The starting design was a 68-residue minibinder that laid two helices against its target, PTS fructose transporter subunit IIA from a Gammaproteobacteria bacterium.

Target sequence: MNQLEPTLDISRAHRFTGLMNKKKLFEKLAELLTLESGPSFHRVLDGLNAREKLGCTCIGKGVAIPHCKLSADTPVAAVMILDEPIKYGENDDNIVDIIFGLMVPVENCEQHLHLLSSIAKLCEQESWLDGLRCLKSDQEITAYLAATETSLGEFL

Starting design: NDARRDRQWQEIFDALREIIASAREVERLERRDDGSPDASRALAAARERLRNLREVFRILMRNYAASQ

Backbone model:
């Protein structure tokens, strides 16, 4: 478990068509972040919403990092790529098509700091983001994330 | 401790936003660079700002990891 996320299941990176809005996005993300052994779907969804009320988690270049801190044994992450970008904030300029969703343990901060640092480094690179956007299948997306080298592998 | 760590976490996330915005500005200036002295100075200043923001982010991350 030393990929982009310690608990990233290779199947947790998905391309989506027809997500209509941020509410539907958060519901789907909460499903992806809900493990059988972890916090319930409703706890995850509530956590994501509570964090977002403190301020929009969009970061620019079409990317958002919705996240929540919950009592859990291990961090969970998911990657969502949207065929149709959605309005993510109150500003019309907050259009998002790439989501790095995180559920992080309240007690162990170091693992999610490394993950956040790795995501930040990748998101500085427009070419990397565009490469991710061009992938057509969940299998391709998963392989792309697994093959993203060097700095991610060191931090995961 | 939880309230302090929540504030520190938010600082880290805000610094991340600044880095991404700054990187976008550098890319914009690189595309528009016509070689003029004004364009060269603007690009150099933007690159320095990006370097400084990355350093701030690294410091914030270190401080958060070290906090109790």
């Amino acid at each position: 478990m030393n990929q982009l996320e310690p608990t990233l299941d290779i199947s947790r990176a998905h391309r989506f068509t027809g997500l209509m809005n941020k509410k539907k996005l958060f519901e789907k993300l909460a499903e992806l972040l809900t493990l059988e052994s972890g916090p319930s779907f409703h706890r995850v969804l509530d956590g994501l919403n509570a964090r977002e009320k403190l301020g929009c988690t969009c970061i620019g270049k079409g990317v958002a990092i919705p996240h929540c801190k919950l009592s859990a044994d291990t961090p969970v992450a998911a990657v969502m790529i949207l065929d149709e970008p959605i309005k993510y904030g109150e500003n019309d300029d907050n259009i998002v098509d790439i989501i790095f969703g995180l559920m992080v343990p309240v007690e162990n901060c170091e693992q999610h700091l490394h993950l956040l640092s790795s995501i930040a480094k990748l998101c500085e690179q427009e070419s990397w983001l565009d490469g991710l956007r061009c992938l057509k299948s969940d299998q391709e997306i998963t392989a792309y994330l697994a093959a993203t080298e060097t700095s991610l592998g060191e931090f995961l | 401790n939880d309230a302090r760590r929540d504030r520190q976490w938010q600082e880290i996330f805000d610094a991340l936003r600044e880095i991404i915005a700054s990187a976008r500005e550098v890319e914009r200036l690189e595309r528009r660079d016509d070689g003029s002295p004004d364009a060269s100075r603007a690009l150099a200043a933007a690159r320095e700002r990006l370097r400084n923001l990355r350093e701030v982010f690294r410091i914030l991350m270190r401080n958060y990891a070290a906090s109790q």

The binder's first helix supplied most of the interface, setting Trp9, Phe13, Leu16 and Ile20 along a target surface that included His67, Ile59 and Leu116. Its second helix ran from the target's Glu124 past Ser117 to Cys109. All structures and binding outcomes described here were computed, not measured. Each mutant was made from the best design so far, called the template, and compared with it.

The first mutant changed arginine 17 to glycine and isoleucine 20 to tyrosine, and predicted binding deteriorated. Arg17 had hydrogen-bonded to the target backbone at Cys56 and Cys58, while Ile20 sat between the target's Ile59 loop and Cys123. The mutant could not be placed reliably, and the effects of the two changes could not be separated.

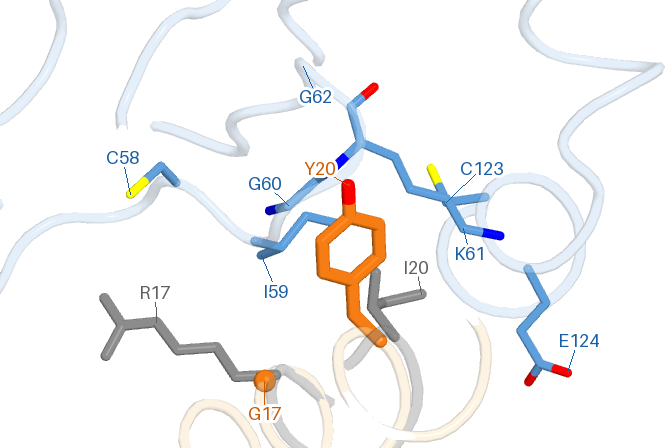
Arginine 17 to glycine and isoleucine 20 to tyrosine, overlaid on the template's pose, with old side chains gray, new ones orange and target residues, including Cys58, Ile59 and Cys123, blue. In every panel, a dashed line is a polar contact in that particular model; the text goes by what most predictions agree on, which may be fewer bonds.

Changing phenylalanine 13 to isoleucine gave a weaker predicted binder. The ring had rested against the target's Thr57, Ile59, Ile65 and His67. No dependable pose emerged, perhaps because a shorter, branched side chain could not span that patch.

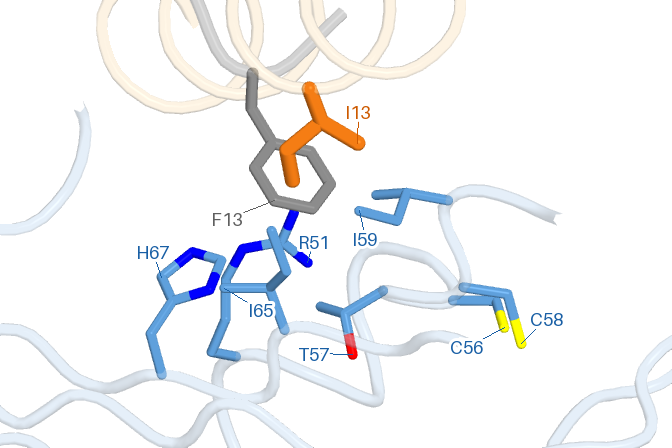
Phenylalanine 13 to isoleucine, beside target Thr57, Ile59, Ile65 and His67.

Tryptophan 9 to aspartate was a large gain for modelled binding. Trp9 had lain against the target's His112, Leu113 and Leu116 and hydrogen-bonded to its His67. Aspartate also bonded to His67 and added salt bridges to target Arg51 and Lys69, which the binder's Gln10 and Asp6 released. A compact acid probably suited this basic cluster better than a bulky ring. This mutant became the template.

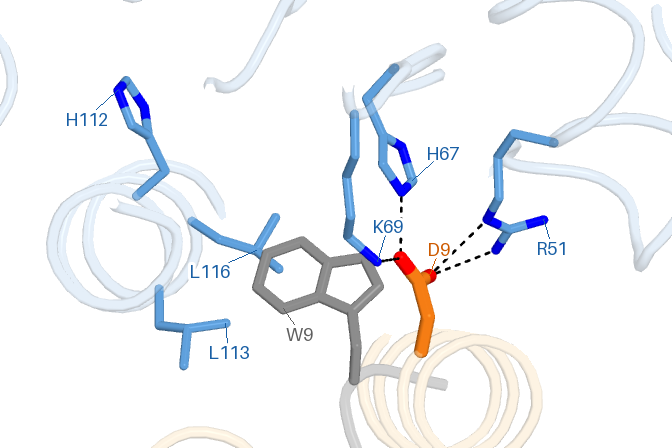
Tryptophan 9 to aspartate, among target Arg51, His67, Lys69 and His112.

Arginine 54 to phenylalanine was predicted to lower affinity sharply. It removed a salt bridge to the target's Glu124, and the pose became uncertain. The ring presumably made a poor partner for a carboxylate.

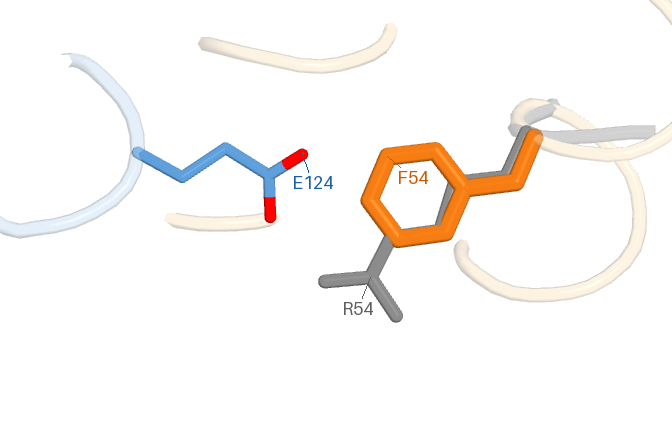
Arginine 54 to phenylalanine, overlaid on the template's pose near target Glu124.

With arginine 54 to glutamine and alanine 65 to arginine, predicted binding improved. Gln54 held the target's Glu124 through a hydrogen bond in place of the salt bridge. Ala65 had only grazed target Leu113, whereas Arg65 lay against it and formed a salt bridge with target Glu110. That new pairing may explain the gain, though neither change was tested alone. Both were carried forward.

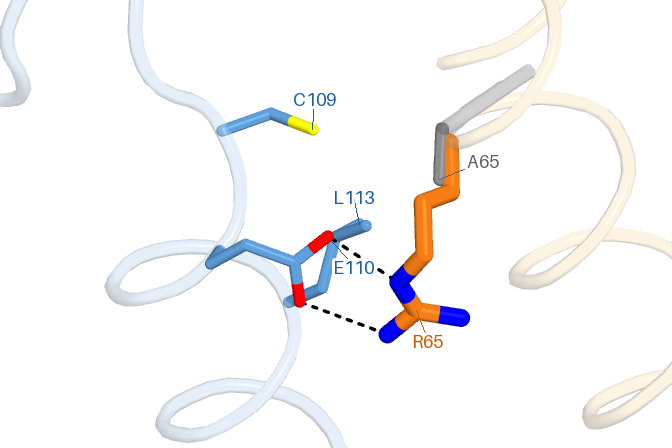
Alanine 65 to arginine, beside target Cys109, Glu110 and Leu113.

Combining aspartate 9 to tyrosine with phenylalanine 13 to leucine made a much weaker binder in the prediction. The acid that paired with target Arg51 was gone, as was the ring covering target Ile59 and Ile65. Either loss could have accounted for the lack of a settled pose.

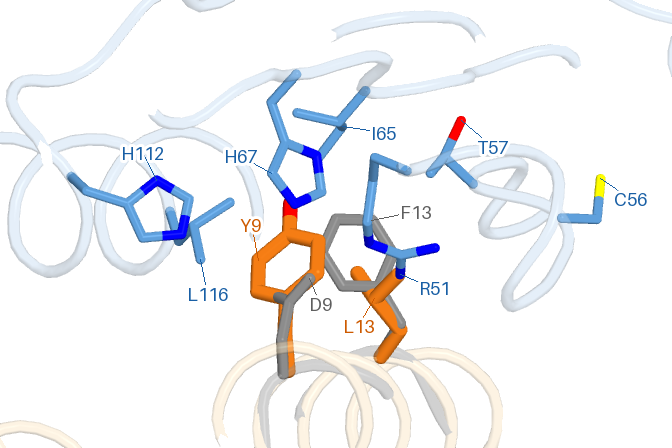
Aspartate 9 to tyrosine and phenylalanine 13 to leucine, overlaid on the template's pose near target Arg51, Ile65 and His67.

Glutamine 54 to phenylalanine was a large loss for computed binding. The hydrogen bond to target Glu124 was no longer possible, and no reliable placement was found. Phenylalanine had now fallen far short of both arginine and glutamine here, suggesting a need for a hydrogen-bond donor.

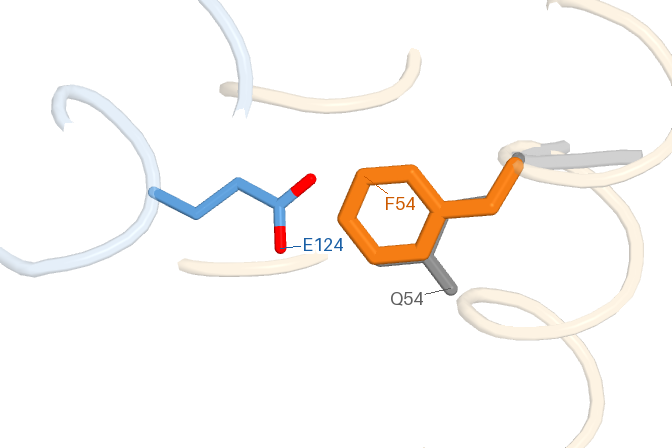
Glutamine 54 to phenylalanine, overlaid on the template's pose near target Glu124.

Alanine 23 to glycine came out as strongly affinity-lowering in the prediction. Alanine had touched the target's Glu124, while glycine made no lasting contact; elsewhere, binder Gln10 met target Gly55. These small differences hardly explained the size of the drop, and glycine may also have loosened the helix.

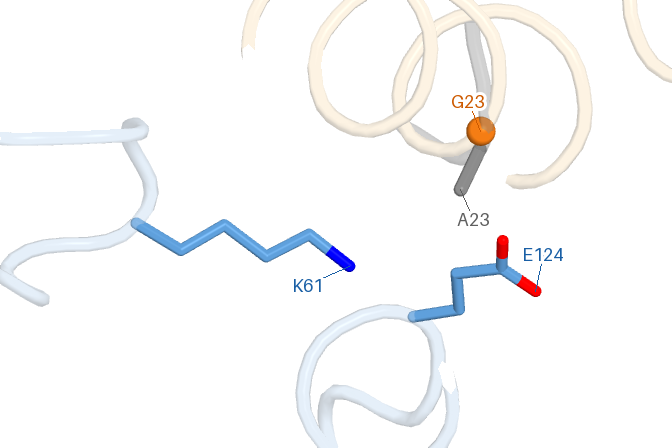
Alanine 23 to glycine, beside target Lys61 and Glu124.

For the mutant with aspartate 9 to glycine and glutamine 54 to glutamate, expected binding deteriorated greatly. Glycine could not reproduce the bonds to target Arg51 and His67, and glutamate would have brought a like charge toward target Glu124. Both were plausible causes, but the pose was too uncertain to say more.

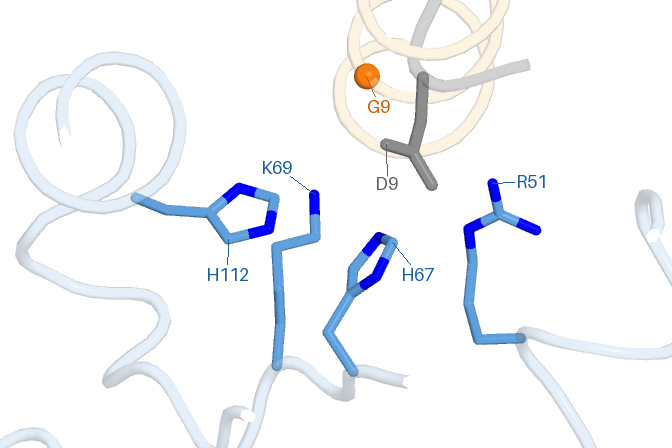
Aspartate 9 to glycine, among target Arg51, His67, Lys69 and His112.

Arginine 17 to phenylalanine yielded a far weaker predicted binder. The hydrogen bonds to the target backbone at Cys56 and Cys58 disappeared, and the binder took a different pose. Phe17 lay on the target's Thr57, Ile59, His67 and Leu116, much of the patch that binder Phe13 had occupied, so the new ring may have drawn the helix out of register.

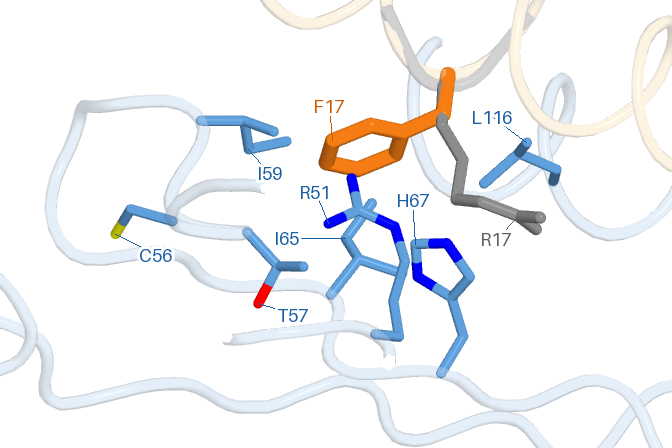
Arginine 17 to phenylalanine, with the template overlaid on the new pose near target Thr57, Ile59, His67 and Leu116.

Leucine 16 to lysine was a heavy loss for modelled binding. Leucine had nestled against the target's Ile59 and Ala120. The mutant had no trustworthy pose, probably because burying a charge on that nonpolar surface was costly.

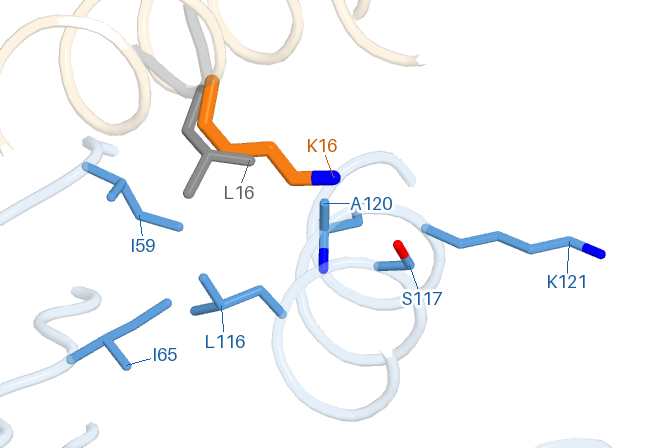
Leucine 16 to lysine, overlaid on the template's pose near target Ile59, Leu116 and Ala120.

Arginine 24 to leucine was computed to reduce affinity greatly. Arg24 had only leaned on the target's Lys61, yet the mutant could not be positioned with confidence. That contact did not explain so large an effect.

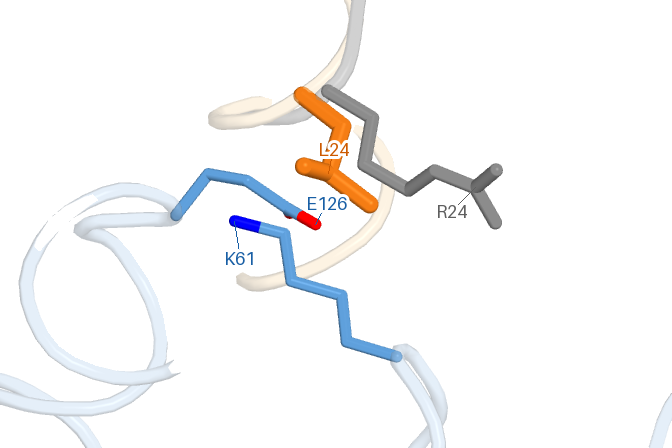
Arginine 24 to leucine, overlaid on the template's pose near target Lys61 and Glu126.

With phenylalanine 57 to glutamate and arginine 65 to serine, predicted binding declined. Position 57 traded packing against target Ser117 and Ala120 for a hydrogen bond to Ser117. Ser65 hydrogen-bonded to target Glu110 but lacked the salt bridge and the reach to target Leu113. The new bonds apparently did not make up for what was lost, which included binder Tyr64's bond to target Lys69.

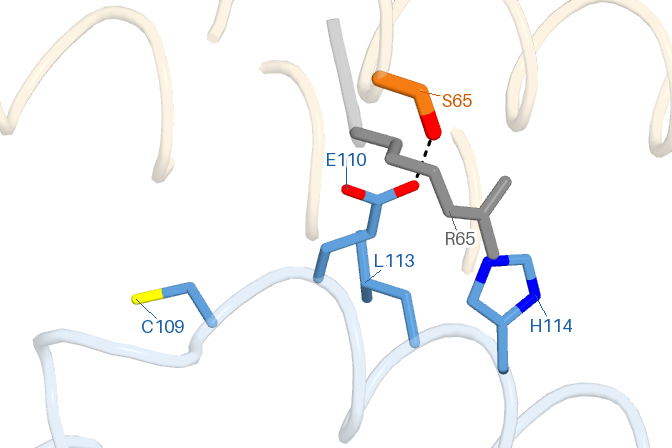
Arginine 65 to serine, beside target Glu110, Leu113 and His114.

Leucine 16 to tyrosine together with isoleucine 20 to glutamate produced a much weaker modelled binder. Both original side chains had made nonpolar contact with the target's Ile59. Added bulk at one site or buried charge at the other could have explained why no clear pose remained.

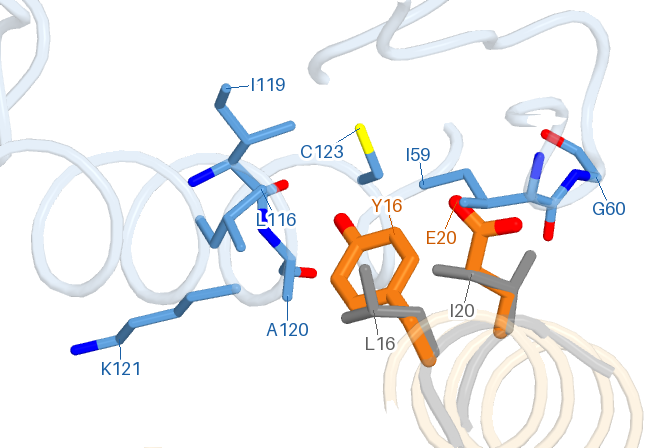
Leucine 16 to tyrosine and isoleucine 20 to glutamate, overlaid on the template's pose near target Ile59, Ala120 and Cys123.

Arginine 5 to glutamine with aspartate 9 to threonine was a major loss for predicted binding. Arg5 had merely brushed target Lys69, whereas Asp9 had bonded to target Arg51 and His67. Losing the acid seemed the likelier cause, but the changes came together and the pose was unresolved.

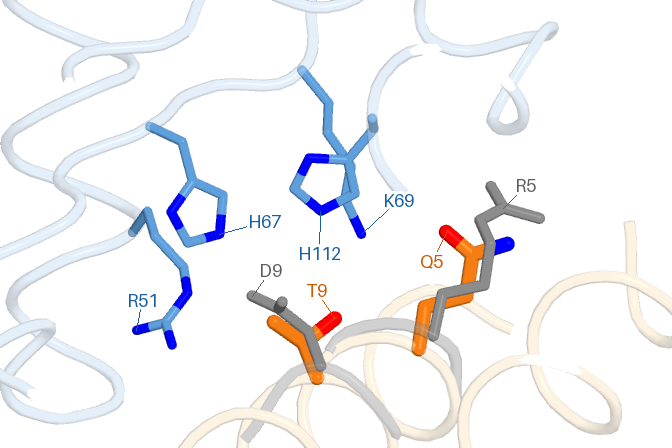
Arginine 5 to glutamine and aspartate 9 to threonine, overlaid on the template's pose near target Arg51, His67 and Lys69.

Arginine 17 to tyrosine was predicted to be strongly affinity-lowering. No convincing pose was found. Like phenylalanine, tyrosine presumably could not replace the guanidinium group's hold on the target backbone at Cys56 and Cys58.

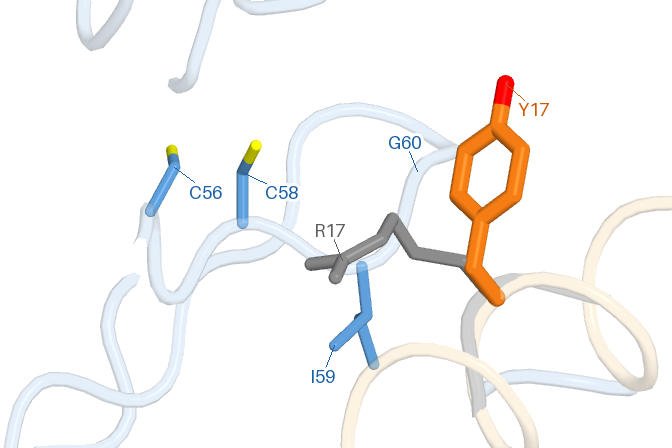
Arginine 17 to tyrosine, overlaid on the template's pose near target Cys56, Cys58 and Ile59.

For phenylalanine 57 to leucine, computed binding improved. The ring had touched target Ser117 and Ala120, while leucine made no persistent target contact. Elsewhere, binder Asp9 gained a hydrogen bond to target His112, binder Gln10 met target Gly55, and binder Leu16 left target Ala120. The smaller side chain may have let the first helix settle differently. The change was kept.

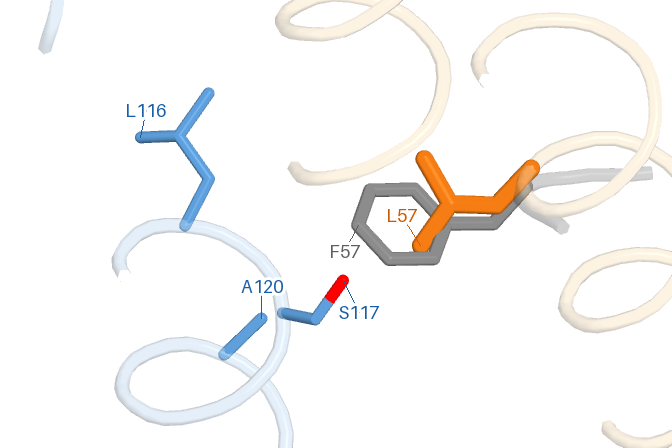
Phenylalanine 57 to leucine, beside target Leu116, Ser117 and Ala120.

That mutant was the best design overall, with a confidently modelled interface and far better predicted binding than the start. It carried tryptophan 9 to aspartate, arginine 54 to glutamine, phenylalanine 57 to leucine and alanine 65 to arginine.

Final design: NDARRDRQDQEIFDALREIIASAREVERLERRDDGSPDASRALAAARERLRNLQEVLRILMRNYRASQ

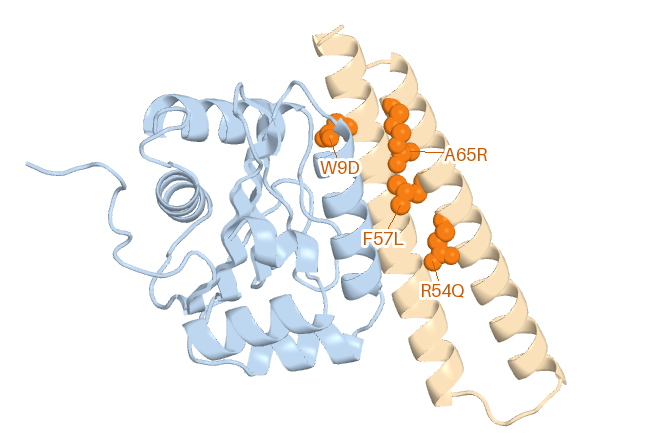
The whole final complex, with the target pale blue, the binder pale orange and the side chains that differ from the start as orange spheres.

On the binder's first helix, the predictions favored a nonpolar core with polar anchors. The anchors were a small acid at position 9, facing the target's Arg51, His67, Lys69 and His112, and arginine at 17, bonded to the target backbone at Cys56 and Cys58. The core was an aromatic ring at 13 with aliphatic side chains at 16 and 20, all gathered around target Ile59. Binder Ala23 and Arg24 were also worth keeping, for less evident reasons.

On the second helix, the predictions favored a hydrogen-bond donor at 54 for target Glu124 and leucine over phenylalanine at 57. Arginine at 65, opposite target Glu110, was supported only by paired changes. They argued against aromatic rings at 17 or 54, isoleucine at 13, lysine at 16, glycine at 23 and leucine at 24. With the same caution about paired changes, they also disfavored giving up the acid at 9 or placing tyrosine or glutamate at 20.